An aspartate on a short helix, flanked by leucines, is the most distinctive residue of this site on a hydrogenase maturation protease from Synergistota. Nearby, a second helix presents a proline, a glutamate and another leucine. A 64-residue minibinder lays its four-stranded sheet across both helices. All structures and binding effects described here are predicted by computation, and none is measured.

Target sequence: MLRPLPLLLDPCCGENASPPGDIRSRREPEGRDKELTDRRASFFIFGYGNPFRQDDGAGHHLATLLARDLEKAGKRTRLWLGHQLLPEAALGIEPDDILLFVDASLEEYDHGFALERVRPDAGSNHGLNIHSFGPSWFLTLLGDLGTGFGDAWVLSITGRSFDFGEGLSDECRRRSELARTAFREKFC

Starting binder: QLIKDPEDIDIEALFAAGNYYILIREGVTRYLFRAFDKKDKTFIWVVAKEDDDGEVKVIRVYVL

A model of the two together, with the target as the first chain:
Amino acid sequence: MLRPLPLLLDPCCGENASPPGDIRSRREPEGRDKELTDRRASFFIFGYGNPFRQDDGAGHHLATLLARDLEKAGKRTRLWLGHQLLPEAALGIEPDDILLFVDASLEEYDHGFALERVRPDAGSNHGLNIHSFGPSWFLTLLGDLGTGFGDAWVLSITGRSFDFGEGLSDECRRRSELARTAFREKFC
Amino acid sequence: QLIKDPEDIDIEALFAAGNYYILIREGVTRYLFRAFDKKDKTFIWVVAKEDDDGEVKVIRVYVL
């Protein structure tokens, strides 16, 4: 079972103020190529859903693989996993992070997934888009917290099986691999 | 209800409950509280900001 990582990224100053800079502040890069890699796009990936509900585990599964792919491509990457997207997940975000939200969806997409930019939507008090706390509301929260970010994307994978049980259906697993390939082509 | 009225929030009670994080950016102090709203039987998250006079004002209330 993948539980949300506690925010062990608690800021060490100002009682949970924004954390210090990127990973480079703990370990100096070995050279110019390492420094340029540390200055490339920095990603923060949020995978959510219930991994004990079959395809609802797609967010955890795919987010974990994408984080690995990005690290292999030399990108600074952090990963948050949980059953649902919670406001506390925002506390580790740094100003130029590219945010990636990964979740299962009931919607049918071409090829079984969609990778789309997300904008703050909830400037309105409209509840139609927010049955649960989702990416658009999360970006609104960042604005309220004064937390900058570079860009934000949602990767949605069509799920069809949500009964109790671990593991993705064969179809959802295939869709996840298609999404993974498309993501690597765009960001890696 | 996804958003509650900020004017209905008892900020002093939120501080007394002690379940919050402090974020300081460019000299501006903000707070993220988590609390249980007994009236609506739900958890809420409250974002607040300290103004120039040191008064803490609610910016938004989130209900999940």
């Amino acid at each position: 079972m993948l539980r949300p990582l506690p925010l062990l990224l608690d800021p060490c100053c100002g009682e949970n103020a924004s954390p210090p800079g990127d990973i480079r502040s703990r370990r100096e890069p070995e050279g110019r190529d390492k420094e340029l890699t540390d200055r490339r796009a920095s990603f923060f990936i949020f995978g959510y859903g219930n991994p004990f509900r079959q395809d609802d585990g797609a967010g955890h599964h795919l987010a974990t693989l994408l984080a690995r792919d990005l690290e292999k491509a030399g990108k600074r990457t952090r990963l948050w996993l949980g059953h649902q997207l919670l406001p506390e997940a925002a506390l580790g975000i740094e100003p130029d992070d590219i945010l990636l939200f990964v979740d299962a969806s009931l919607e049918e997409y071409d090829h079984g997934f969609a990778l789309e930019r997300v904008r703050p939507d909830a400037g309105s008090n409209h509840g139609l888009n927010i049955h649960s706390f989702g990416p658009s509301w999360f970006l609104t929260l960042l604005g309220d917290l004064g937390t900058g970010f570079g860009d934000a994307w949602v990767l949605s994978i069509t799920g069809r099986s949500f009964d109790f049980g671990e593991g993705l259906s064969d179809e959802c697993r295939r869709r996840s691999e298609l999404a993974r390939t498309a993501f690597r082509e765009k960001f890696c | 209800q996804l958003i509650k009225d900020p004017e209905d929030i008892d900020i002093e009670a939120l501080f007394a409950a002690g379940n919050y994080y402090i974020l300081i950016r460019e000299g501006v102090t903000r707070y993220l509280f988590r609390a249980f709203d007994k009236k609506d039987k739900t958890f809420i998250w409250v974002v607040a900001k300290e103004d120039d006079d040191g008064e803490v004002k609610v910016i938004r209330v989130y209900v999940l």

Binder Arg30, Val47, Ile59, Arg60 and Tyr62 surround the aspartate, target Asp144, while binder Leu32, Arg34 and Trp45 face target Pro87 and Glu88. All mutations are in the binder. Each mutant is built from and compared with the reference, the best design so far.

## Mutant 1

The mutations are arginine 25 to glutamate and arginine 34 to tyrosine. Arg25, on the first strand, hydrogen-bonds to target Thr147; Arg34, on the second, forms a salt bridge with target Glu88. The result is a large predicted loss, with no reliable binding mode. Reversing one charge and removing the partner of Glu88 could each be responsible.

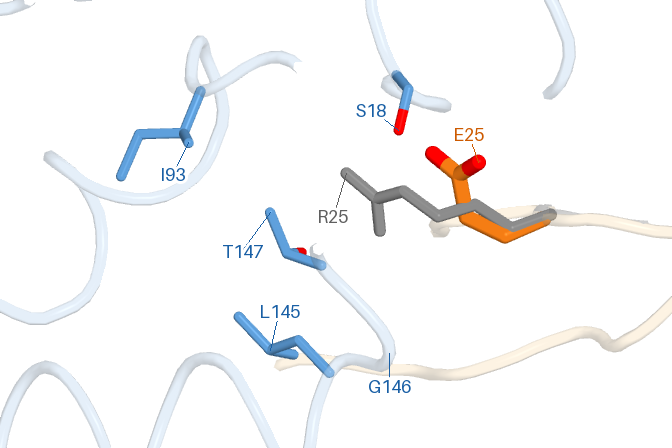
Arginine 25 to glutamate, overlaid on the reference pose near target Gly146 and Thr147, with the old side chain gray, the new one orange and target residues blue. These views use one predicted model apiece and draw its polar contacts as dashes; the text follows the consensus of the predictions, so the two can differ.

## Mutant 2

Arginine 25 to serine, at the contact with target Thr147, is paired with leucine 64 to tyrosine, at the C-terminal residue resting on target Pro87 and Phe133. This mutant is predicted to bind much worse. In a shifted pose, Ser25 hydrogen-bonds to the target's Gly146 backbone, while Tyr64 bonds to its Leu85 backbone and adds Leu86 and Ile130 as neighbors. These contacts do not explain the loss, though Arg25 is again missing.

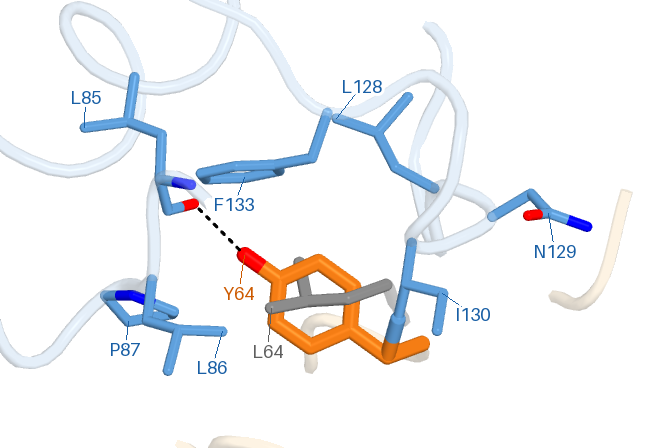
Leucine 64 to tyrosine, among target Leu85, Pro87, Ile130 and Phe133.

## Mutant 3

Arginine 25 to glutamate returns with arginine 30 to glutamine. Arg25 meets target Thr147, and second-strand Arg30 hydrogen-bonds to the target's Asp144 backbone while lying against Leu145 and Gly146. Predicted binding is sharply reduced, and the binder cannot be placed with confidence. Losing positive charge near an acidic helix end is plausibly unfavorable, and every replacement of Arg25 has accompanied a loss.

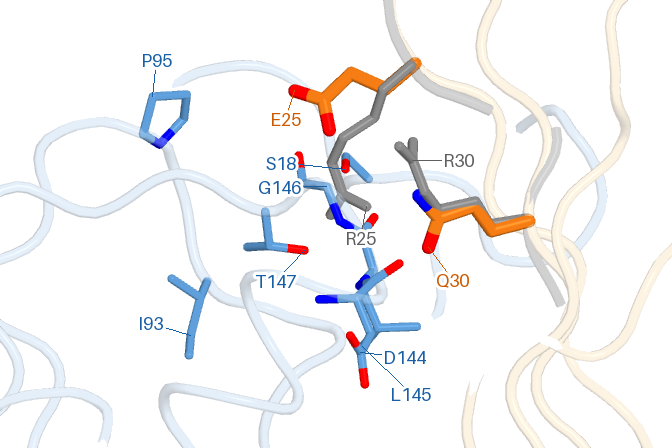
Arginine 25 to glutamate and arginine 30 to glutamine, overlaid on the reference pose near target Asp144 to Thr147.

## Mutant 4

Isoleucine 22 to leucine alters a first-strand residue without persistent target contact. Tyrosine 62 to serine alters a fourth-strand residue that lies against target Phe133 and Leu141 and hydrogen-bonds to Asp144 and the Leu141 backbone. A large predicted loss follows, leaving the pose uncertain. Serine is the likelier cause, being too short to fill the ring's space or carry its hydroxyl as far.

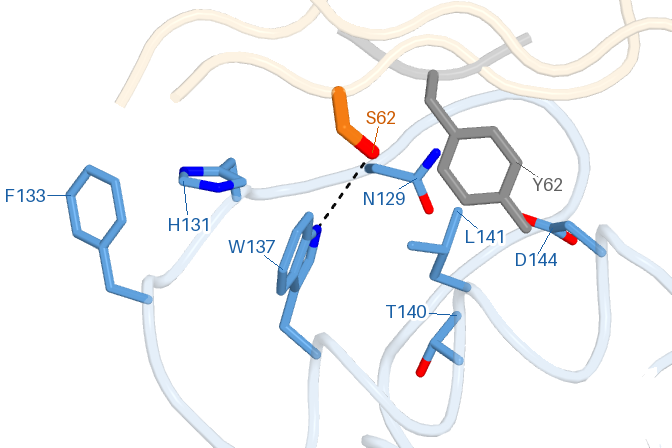
Tyrosine 62 to serine, beside target Phe133, Leu141 and Asp144.

## Mutant 5

Tyrosine 21 to proline, on the first strand against target Leu91, accompanies leucine 64 to isoleucine, against target Pro87 and Phe133. Predicted binding is essentially unchanged. Ile64 keeps the same partners, as suits a similar hydrophobic side chain. The pose shifts, bringing Pro21 to target Pro4 and binder Tyr20 and Leu23 to target Leu5 and Leu7, which may offset the packing lost on Leu91.

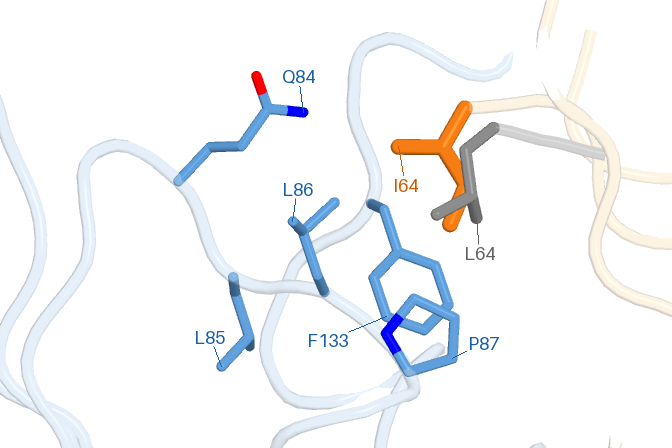
Leucine 64 to isoleucine, beside target Pro87 and Phe133.

## Mutant 6

Here the mutations are leucine 32 to methionine and tryptophan 45 to phenylalanine. Both original residues touch target Pro87, and third-strand Trp45 also lies against Glu88 and hydrogen-bonds to it. The pair is predicted to bind far worse. With the binder displaced, Met32 moves to target Leu91 and Leu145, and Phe45 retains only Pro87. Phenylalanine has no donor for Glu88, a likely contributor.

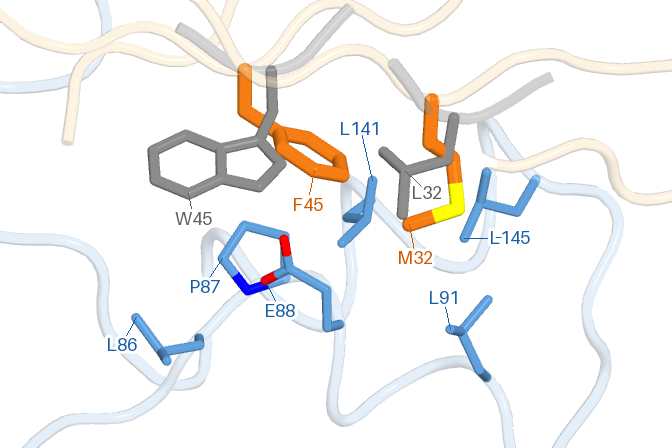
Leucine 32 to methionine and tryptophan 45 to phenylalanine, near target Pro87, Glu88, Leu91 and Leu145.

## Mutant 7

Arginine 30 to lysine is combined with tyrosine 62 to asparagine, replacing residues that hydrogen-bond to the backbone and side chain of target Asp144, respectively. Predicted binding is greatly reduced, and no dependable pose emerges. Lysine preserves the charge, so suspicion falls on asparagine, which lacks the reach and aromatic surface of tyrosine.

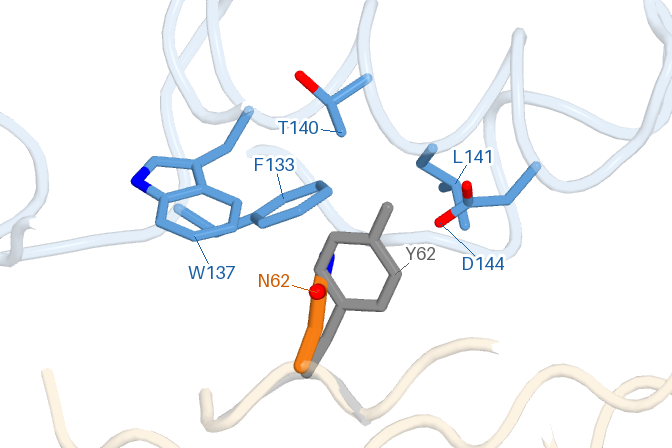
Tyrosine 62 to asparagine, overlaid on the reference pose near target Phe133, Leu141 and Asp144.

## Mutant 8

Leucine 2 to alanine shortens an N-terminal residue touching target Trp137. Arginine 60 to leucine replaces a fourth-strand residue that lies along target Thr140 and forms a salt bridge with Asp144. The mutant shows a large predicted loss and an unresolved binding mode. Leucine cannot balance the aspartate's charge, although reduced packing on Trp137 may also matter.

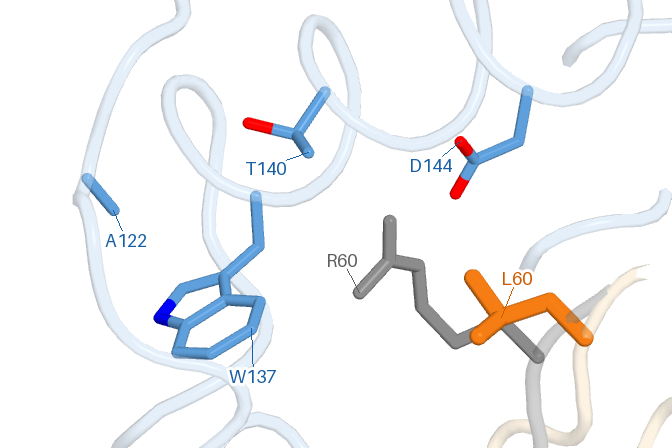
Arginine 60 to leucine, beside target Trp137, Thr140 and Asp144.

## Mutant 9

Arginine 34 to threonine changes the salt-bridge partner of target Glu88, and valine 47 to tyrosine changes a third-strand residue lying against target Asp144 and Leu145. This combination is predicted to bind much worse, without a trustworthy pose. Threonine cannot supply the ion pair, and tyrosine may be too bulky where the sheet meets the helix.

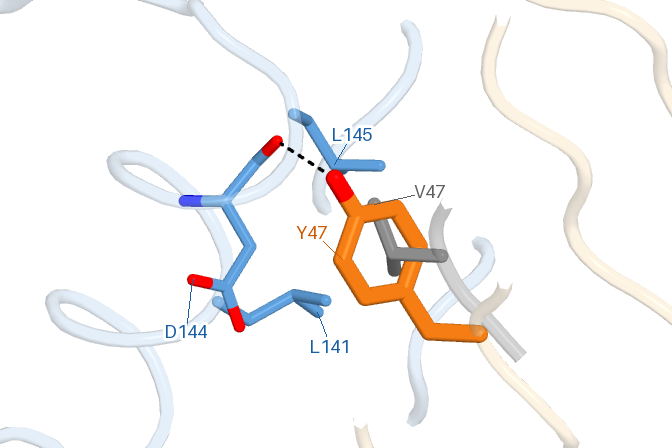
Valine 47 to tyrosine, facing target Leu141, Asp144 and Leu145.

## Mutant 10

The mutations are leucine 2 to phenylalanine, at target Trp137, and arginine 30 to valine, at target Asp144, Leu145 and Gly146. There is no appreciable predicted change. In an adjusted pose, Phe2 extends to target Ser132 and Phe133, while Val30 keeps only Leu145. Binder Lys49 takes over the hydrogen bond to the Asp144 backbone, which may make Arg30 dispensable.

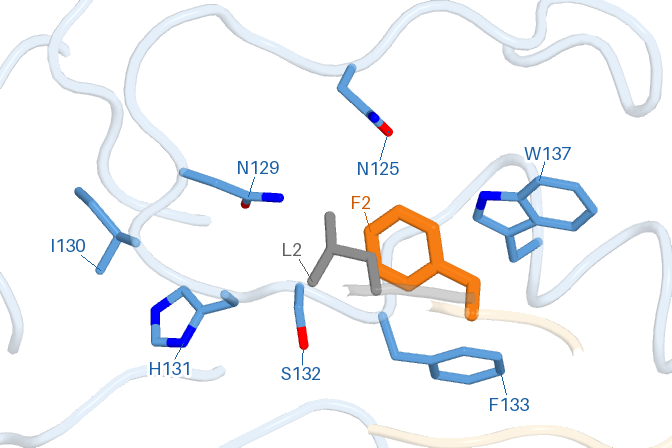
Leucine 2 to phenylalanine, near target Ser132, Phe133 and Trp137.

## Mutant 11

Tyrosine 21 to histidine, against target Leu91, joins arginine 30 to histidine, at the helix end following target Asp144. Predicted binding stays about level. The pose moves, but His21 still meets Leu91, and His30 lies against target Leu145 and Gly146, hydrogen-bonding to the Leu145 backbone. Each imidazole appears to reproduce enough of the original role.

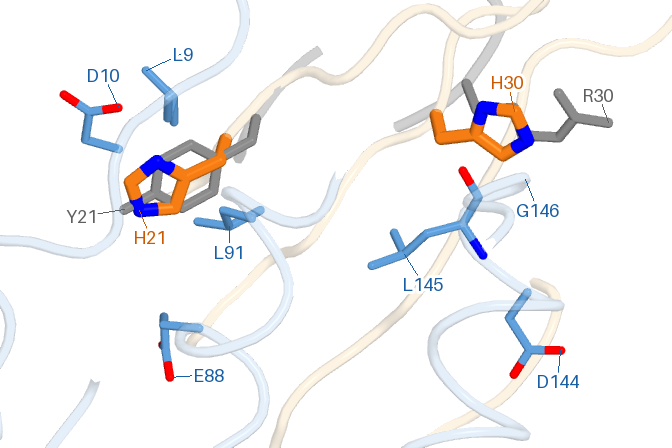
Tyrosine 21 to histidine and arginine 30 to histidine, near target Leu91, Leu145 and Gly146.

## Mutant 12

Phenylalanine 36 to tyrosine affects a second-strand residue with no lasting target contact, and valine 47 to threonine affects the residue against target Asp144 and Leu145. The result is a predicted gain, and the new reference carries both mutations. Tyr36 remains out of steady contact. As the pose shifts, Thr47 keeps valine's partners, adds target Leu141 and hydrogen-bonds to Asp144. A hydroxyl on a valine-sized side chain is the likely benefit, although its effect is not isolated.

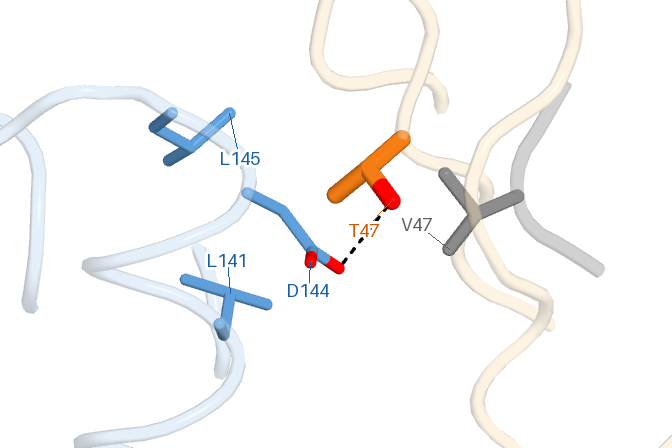
Valine 47 to threonine, facing target Leu141, Asp144 and Leu145.

## Mutant 13

Arginine 30 to lysine, at the target's Asp144 backbone, is now paired with tyrosine 62 to valine, at target Phe133, Leu141 and Asp144. Predicted binding is severely reduced, with no well-defined pose. Since position 30 has accepted valine and histidine, the removal of tyrosine's ring and hydroxyl is the more probable cause.

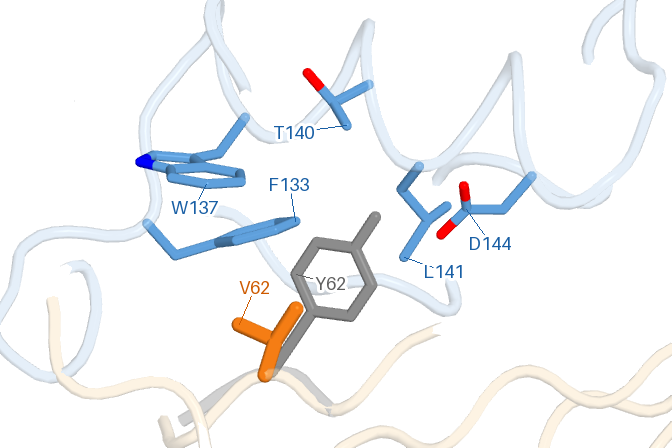
Tyrosine 62 to valine, overlaid on the reference pose near target Phe133, Leu141 and Asp144.

## Mutant 14

This mutant combines tryptophan 45 to leucine with tyrosine 62 to phenylalanine. Trp45 covers target Leu86, Pro87 and Glu88, hydrogen-bonding to the last; Tyr62 bonds to target Asp144 and the Leu141 backbone. A large predicted loss results. After a pose shift, Leu45 touches target Pro87 and Phe133, and Phe62 touches Phe133, Trp137, Thr140 and Leu141. Neither forms a hydrogen bond, suggesting that packing alone is insufficient at one or both positions.

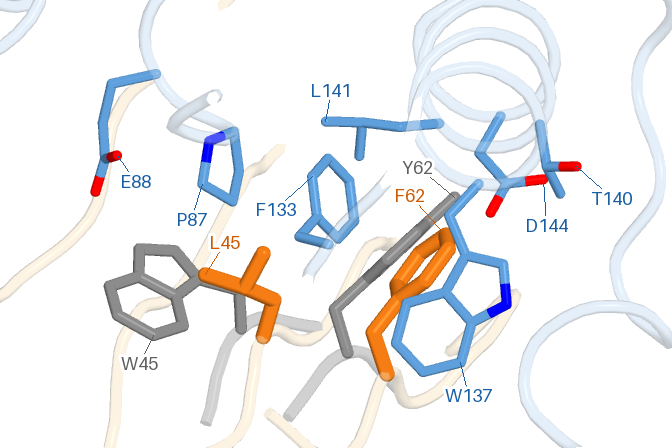
Tyrosine 62 to phenylalanine and tryptophan 45 to leucine, near target Pro87, Glu88, Phe133 and Asp144.

## Mutant 15

Tyrosine 21 to tryptophan enlarges the residue on target Leu91, and leucine 32 to arginine adds charge against target Pro87 and Glu88. The mutant is predicted to bind far worse, and its placement is unreliable. Despite the nearby glutamate, arginine may be costly to bury against proline; crowding by tryptophan is also possible.

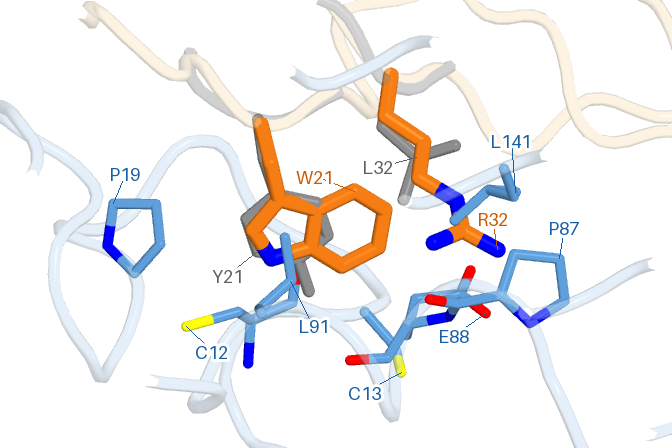
Tyrosine 21 to tryptophan and leucine 32 to arginine, overlaid on the reference pose near target Pro87, Glu88 and Leu91.

## Mutant 16

Glutamine 1 to methionine changes the N-terminal residue touching target Asn129, and tryptophan 45 to tyrosine changes the ring that covers target Leu86 and Pro87 and hydrogen-bonds to Glu88. Predicted binding is improved, and both mutations enter the reference. In the shifted pose, Met1 meets target His131 and binder Tyr21 gains Glu88. Tyr45 gives up Leu86 but keeps Pro87 and the Glu88 hydrogen bond. That donor, absent from phenylalanine and leucine, probably explains why tyrosine suits the position, though either mutation could supply the gain.

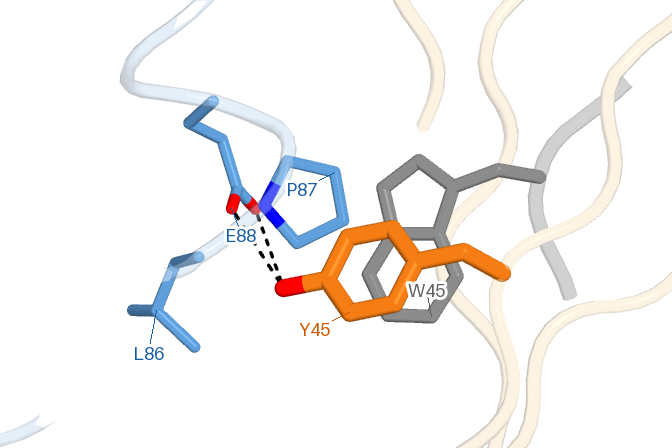
Tryptophan 45 to tyrosine, beside target Leu86, Pro87 and Glu88.

## Mutant 17

Tyrosine 21 to arginine, against target Leu7, Glu88 and Leu91, accompanies arginine 30 to tyrosine, at the hydrogen bond to the target's Asp144 backbone. Predicted binding is much the same. The pose shifts, Arg21 retains only Leu91, and Tyr30 lies along target Asp144, Leu145 and Gly146 without the bond. Both positions seem able to pack through varied side chains.

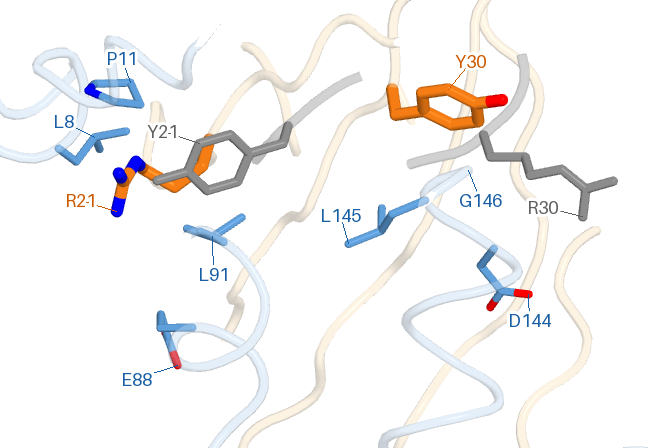
Tyrosine 21 to arginine and arginine 30 to tyrosine, near target Glu88, Leu91, Asp144 and Leu145.

## Mutant 18

The mutations are isoleucine 22 to alanine and isoleucine 59 to serine. Ile22 only grazes target Met1 and Leu2, whereas fourth-strand Ile59 rests on target Asp144. This mutant is predicted to bind worse. Ala22 has no stable contact, Ser59 only brushes target Asn125 and Asp144, and a pose shift draws binder Thr47 off target Leu141 and Leu145. Removing two β-branched residues may loosen both the sheet and its fit to the helix.

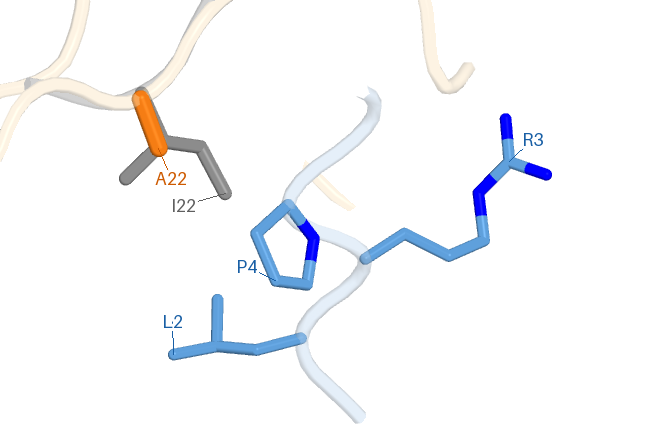
Isoleucine 22 to alanine, near target Leu2, Arg3 and Pro4.

## Final design and site preferences

The best design is mutant 16, carrying glutamine 1 to methionine, phenylalanine 36 to tyrosine, tryptophan 45 to tyrosine and valine 47 to threonine. It is predicted to bind far better than the starting binder, with a confidently modelled interface.

Final binder: MLIKDPEDIDIEALFAAGNYYILIREGVTRYLFRAYDKKDKTFIYVTAKEDDDGEVKVIRVYVL

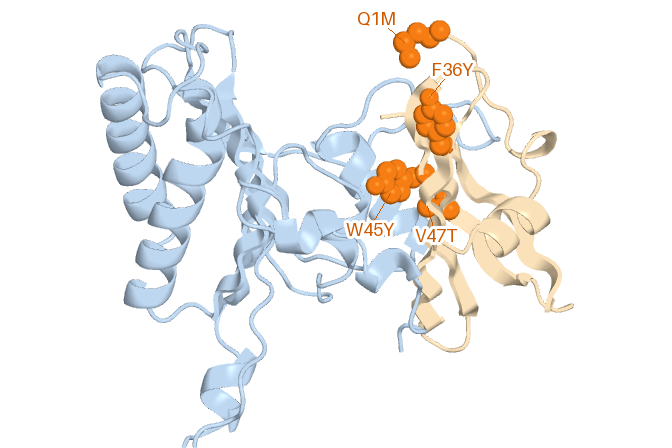
The final complex, with the target pale blue, the binder pale orange and side chains that differ from the start as orange spheres.

The predictions favor a binder that satisfies two target carboxylates while covering the hydrophobic surface around them. Because mutations come in pairs, each preference is an inference. At target Asp144, the favored partners are tyrosine at binder position 62, which also packs against Phe133 and Leu141, arginine at 60 for the salt bridge, and a compact hydroxyl-bearing threonine at 47, supported by isoleucine at 59. At target Pro87 and Glu88, they are an aromatic hydrogen-bond donor at binder position 45, arginine at 34 and leucine at 32. Arg25 is best retained near the target's Gly146 loop, as is an aliphatic residue at 64. Binder positions 21 and 30 tolerate several chemistries.

The predictions disfavor replacing Tyr62, removing the donor at 45 or the arginines at 25, 34 and 60, and introducing bulk at 47 or charge at 32.